Antibody variants against a bacterial URI domain protein

The target is a predicted bacterial endonuclease containing a URI domain. Its binding site combines a beta strand with nearby helices and loops, offering both hydrophobic and charged side chains.

Target sequence: MSWAVYLIKCADNTFYTGVTTDIERRVNEHNTDDKKGAKYTRARRPVALVWSEEHPNRTKACQREYEIKRWPRAKKVELTGGI

Starting antibody Fv: VH: QVQLVQSGAEVKKPGASVKVSCKASGYTFALFHMNWVRQATGQGLEWMGWIFPYNGNTGYAQKFQGRVTMTRNTSISTAYMELSSLRSEDTAVYYCARPGFGGNDYSFGYWGQGTTVTVSS VL: QSVLTQPPSVSAAPGQKVTISCSGSSSNIGRDEVSWYQQLPGTAPKLLIYDNDERPSGIPDRFSGSKSGTSATLGITGLQTGDEADYYCGTHDPNPGNPAVFGGGTKLTVL

Numbering is sequential along each chain, and the target's strand runs from Leu49 to His55. Every structure and binding effect here is a computational prediction, not a measurement. Each variant is made from and compared with the current lead, initially the starting design.

1. Problem: Does heavy-chain F101L sacrifice binding strength? Solution: Yes, predicted strength falls sharply. Phe101, in CDR-H3, lies against target Glu54, His55 and Pro56. With leucine, no reliable binding arrangement emerges. Leucine is still hydrophobic but probably cannot replace the ring's broad, flat face.

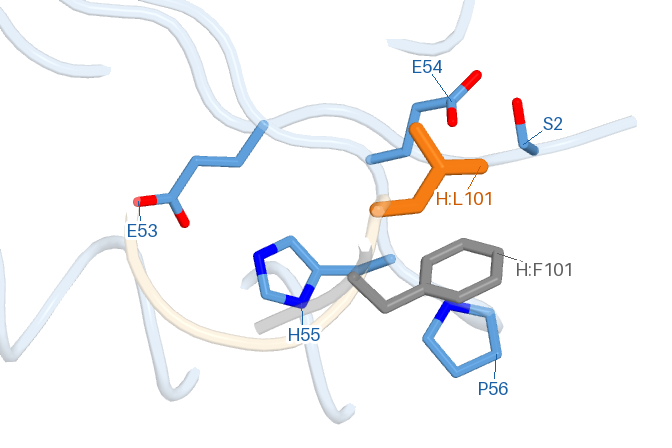
Heavy-chain F101L laid onto the earlier pose, with the old side chain gray, the new one orange, and target residues including Glu54, His55 and Pro56 blue. Dashes in these pictures mark polar contacts in a single prediction; the text counts only contacts that most of the models share.

2. Problem: Heavy-chain R98N would impair recognition of the target. True? Solution: True, predicted recognition is severely impaired. Arg98, in CDR-H3, forms a salt bridge with target Glu54. The variant cannot be placed with confidence, perhaps because asparagine has neither arginine's reach nor its charge.

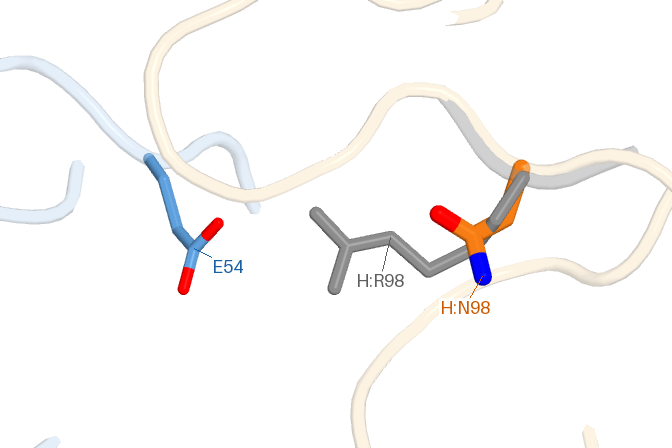
Heavy-chain R98N on the earlier pose, beside target Glu54.

3. Problem: Is binding better after heavy-chain F52Q, or not? Solution: It is not; predicted binding is far worse. Phe52, in CDR-H2, covers target Leu49 and Val50. Polar glutamine plausibly suits this greasy patch poorly, and the variant finds no dependable pose.

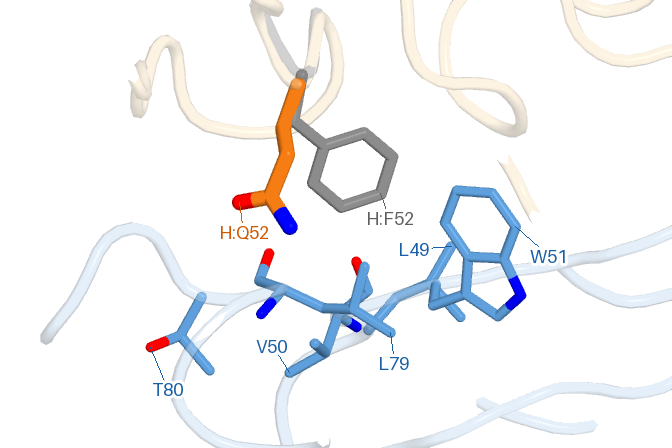
Heavy-chain F52Q on the earlier pose, near target Leu49, Val50 and Trp51.

4. Problem: Is the heavy-chain G103S variant worth synthesizing for tighter binding? Solution: Likely yes; predicted binding improves, and it becomes the current lead. This CDR-H3 position keeps its backbone hydrogen bond to target Arg64. Elsewhere, target Glu54 gains hydrogen bonding with heavy-chain Thr28 and contact with heavy-chain Leu31, while its salt bridge to heavy-chain Arg98 and some CDR-H1 packing disappear. Serine may restrain the loop, but the contacts single out no cause.

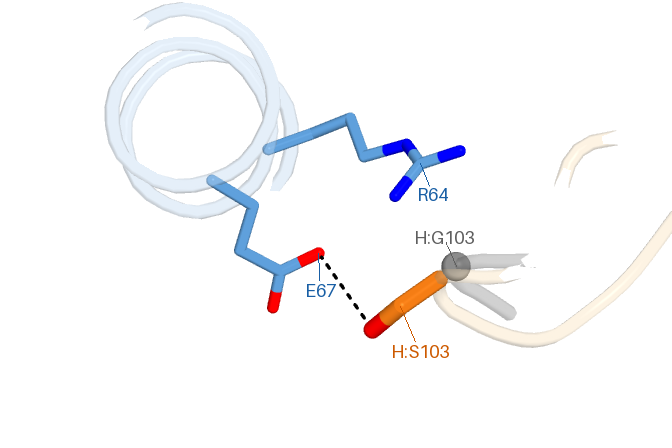
Heavy-chain G103S, the old binder laid onto the new pose, with target Arg64 and Glu67.

5. Problem: Does light-chain D32N improve binding to the target? Solution: No, it makes predicted binding much worse. Asp32, in CDR-L1, pairs with target Lys75. Asparagine has nearly the same shape, yet leaves the complex uncertain, suggesting that the negative charge matters here.

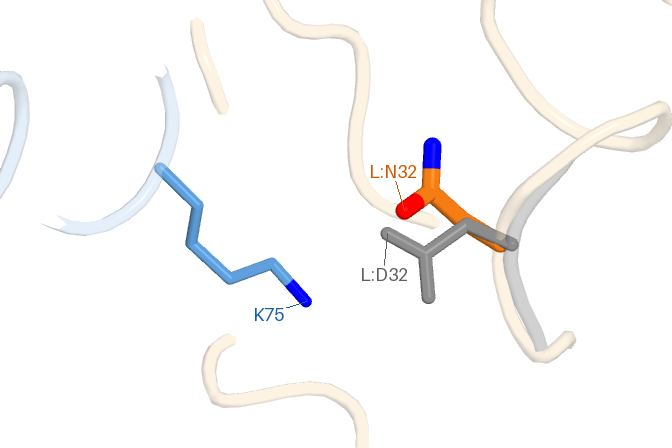
Light-chain D32N on the earlier pose, beside target Lys75.

6. Problem: Does heavy-chain F52H sacrifice binding strength? Solution: Yes, the computed loss is large. In the current lead, Phe52 touches target Leu49, Val50 and Trp51; histidine yields no trustworthy placement. Its ring is aromatic, but probably too small and polar for this surface.

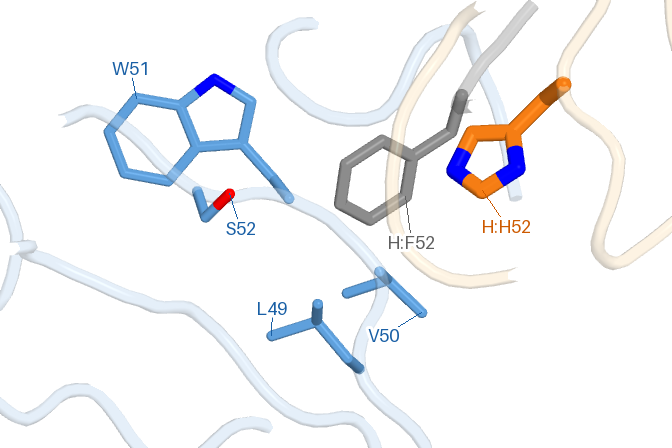
Heavy-chain F52H with target Leu49, Val50, Trp51 and Ser52.

7. Problem: Heavy-chain L31V would impair recognition. True? Solution: Not true; recognition is predicted to improve, and the edit joins G103S in the current lead. Leu31, in CDR-H1, touches target Ile23 and Glu54, whereas valine touches Ile23 and Leu49. Both make a backbone hydrogen bond to target Ser52. The pose shifts, and target Glu54 trades its bonds to heavy-chain Thr28 for a restored salt bridge with heavy-chain Arg98. The shorter side chain may nestle better among hydrophobic neighbours.

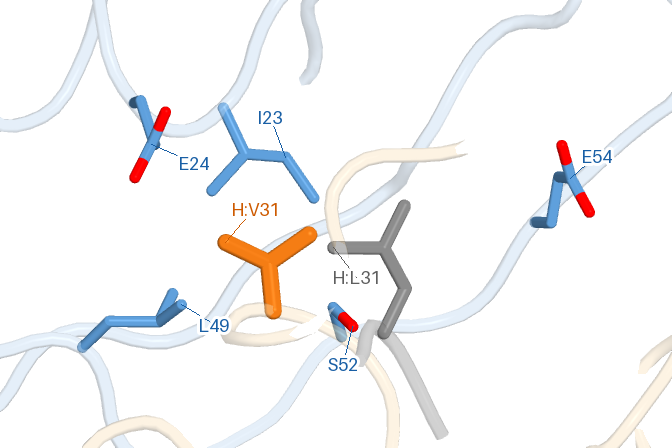
Heavy-chain L31V with target Ile23, Leu49, Ser52 and Glu54.

8. Problem: Is binding better after heavy-chain F101I, or not? Solution: No, it is modelled as far worse. Phe101 now meets target Ser2 as well as Glu54, His55 and Pro56. Isoleucine gives no convincing pose, again suggesting that a branched aliphatic group cannot stand in for this ring.

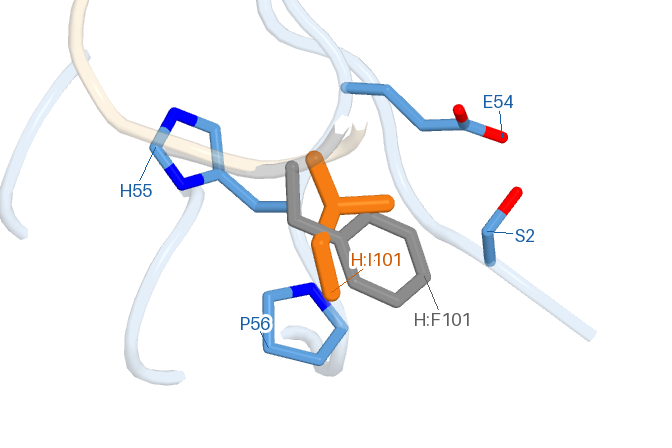
Heavy-chain F101I on the earlier pose, with target Ser2, Glu54, His55 and Pro56.

9. Problem: Is heavy-chain F101R worth making if the goal is tighter binding? Solution: No, it is expected to bind much worse. Arginine could in principle pair with target Glu54, but no reliable complex results. A flexible, charged chain seems a poor substitute for phenylalanine against target His55 and Pro56.

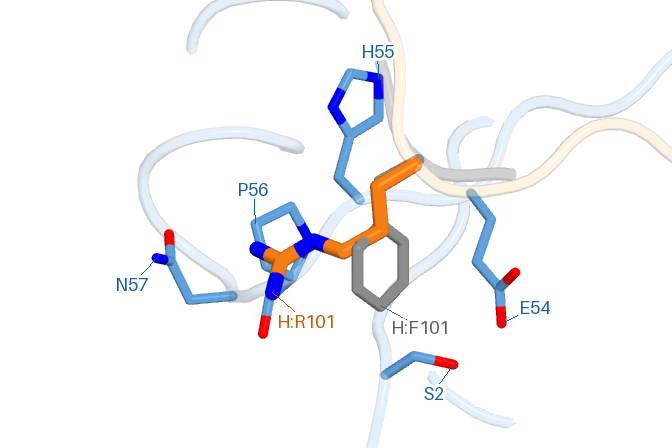
Heavy-chain F101R on the earlier pose, near target Glu54, His55 and Pro56.

10. Problem: Does heavy-chain G102Q improve binding? Solution: No, predicted binding drops steeply. Gly102, in CDR-H3, hydrogen-bonds backbone to backbone with target Glu54. With glutamine, the antibody's placement is uncertain. Such a close approach may leave no room for a long side chain, or may need glycine's flexibility.

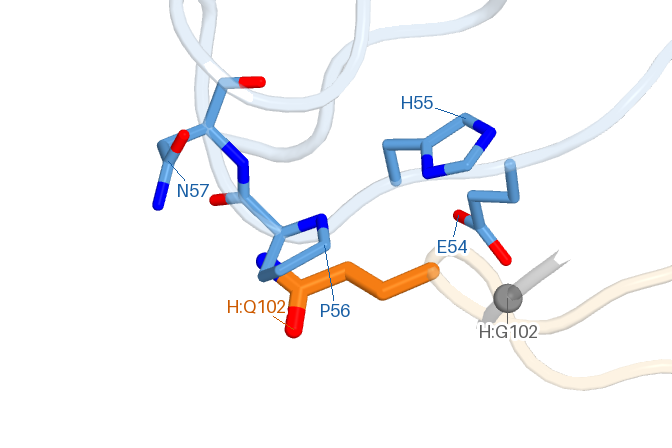
Heavy-chain G102Q on the earlier pose, with target Glu54 through Asn57.

11. Problem: Does heavy-chain F52I cost binding strength? Solution: Yes, the predicted cost is heavy. Phenylalanine rests on target Leu49 and Val50, while isoleucine produces no credible arrangement. Hydrophobicity alone appears insufficient; size and shape probably count too.

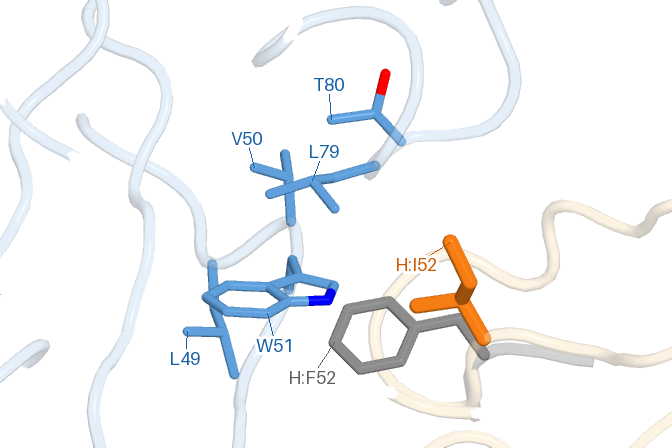
Heavy-chain F52I on the earlier pose, near target Leu49, Val50 and Trp51.

12. Problem: Heavy-chain R98Y would impair recognition. True? Solution: True, computed recognition suffers greatly. Tyrosine cannot reproduce the salt bridge to target Glu54, and no firm pose emerges. Since G103S comes out ahead even without that bridge, arginine may also support the shape of CDR-H3.

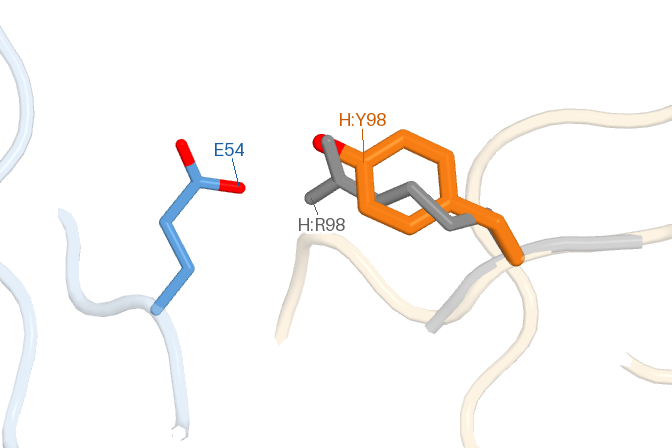
Heavy-chain R98Y on the earlier pose, beside target Glu54.

13. Problem: Is binding better after heavy-chain F101W, or not? Solution: It is not; the prediction is far worse. Tryptophan still lies against target Glu54, His55 and Pro56, losing only Ser2. The contacts hardly explain so large a drop, though the bigger ring may fit awkwardly.

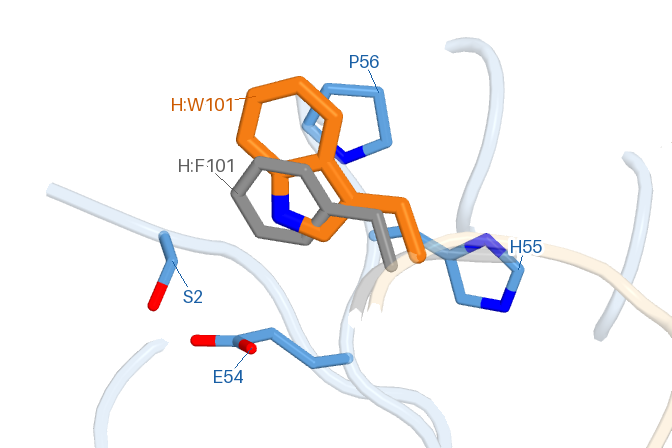
Heavy-chain F101W with target Ser2, Glu54, His55 and Pro56.

14. Problem: Is the heavy-chain D105S variant worth synthesizing for tighter binding? Solution: Likely yes; computed binding improves, and the edit is carried into the current lead. Asp105, in CDR-H3, touches and hydrogen-bonds to target Trp51 but sits near target Glu53, another negative charge. Serine gives up the packing, keeps the hydrogen bond and presumably relieves the repulsion. Target Glu78 also gains a salt bridge with light-chain Arg31 and packing with light-chain His92.

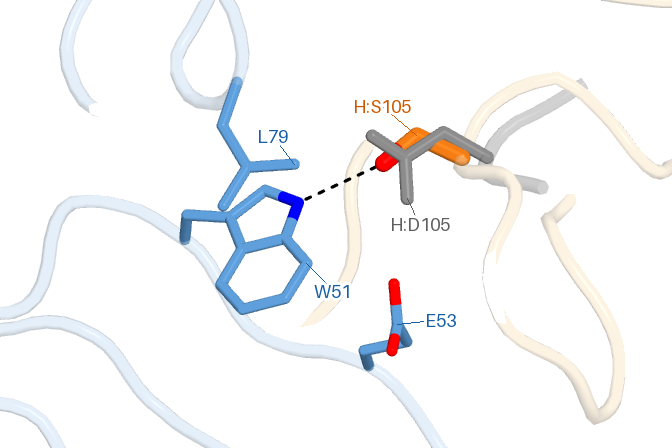
Heavy-chain D105S with target Trp51, Glu53 and Leu79.

15. Problem: Does heavy-chain H33L improve binding? Solution: No, modelled binding is much weaker. His33, in CDR-H1, sits against target Trp51, which leucine only grazes. Heavy-chain Phe32 gains contact with target Ile23, but light-chain His92 loses its packing against target Glu78. A flat ring probably suits tryptophan better here.

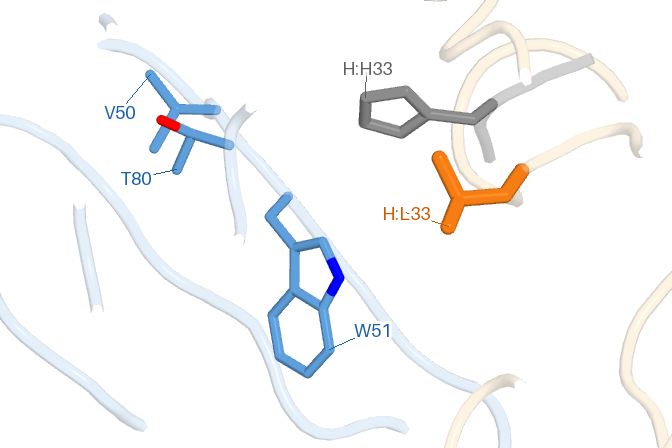
Heavy-chain H33L with target Val50, Trp51 and Thr80.

16. Problem: With D105S now in place, does heavy-chain F52I sacrifice binding strength? Solution: Yes, the predicted loss is again large. This time there is a pose to inspect, and isoleucine scarcely reaches target Leu49 and Val50. Heavy-chain Phe101 picks up target Ser2, while light-chain His92 loses packing against target Glu78. The patch apparently needs phenylalanine's reach.

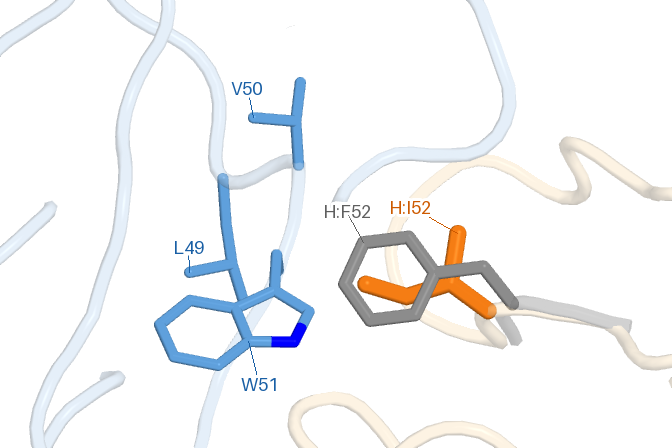
Heavy-chain F52I with target Leu49, Val50 and Trp51.

The best design overall carries heavy-chain L31V/G103S/D105S. It is predicted to bind far better than the start, with a confidently modelled interface.

Final sequence: VH: QVQLVQSGAEVKKPGASVKVSCKASGYTFAVFHMNWVRQATGQGLEWMGWIFPYNGNTGYAQKFQGRVTMTRNTSISTAYMELSSLRSEDTAVYYCARPGFGSNSYSFGYWGQGTTVTVSS VL: QSVLTQPPSVSAAPGQKVTISCSGSSSNIGRDEVSWYQQLPGTAPKLLIYDNDERPSGIPDRFSGSKSGTSATLGITGLQTGDEADYYCGTHDPNPGNPAVFGGGTKLTVL

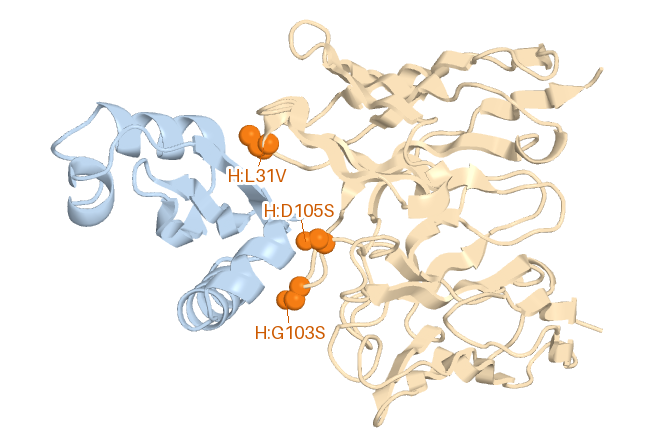
The final complex, target pale blue and binder pale orange, with the side chains of heavy-chain L31V/G103S/D105S as orange spheres.

What does this target want from a binder? The predictions favor heavy-chain rings along its strand: Phe52 on target Leu49 and Val50, His33 on target Trp51, and Phe101 on target Glu54 through Pro56. They also favor heavy-chain Arg98 for pairing with target Glu54, and heavy-chain Gly102 for approaching its backbone.

Around that core, they prefer compact heavy-chain residues: hydrophobic Val31 by target Ile23 and Leu49, Ser103 by target Arg64, and neutral Ser105 bonding to target Trp51. Light-chain Arg31 and Glu54 complement the charges of target Glu78 and Lys60, though neither is tested by an edit. Light-chain Asp32 is favored over asparagine, although its bridge to target Lys75 is absent from the final model.

The predictions argue against placing an acid near target Glu53, crowding heavy-chain position 102, removing the charge of heavy-chain Arg98, or exchanging those three rings for merely similar side chains.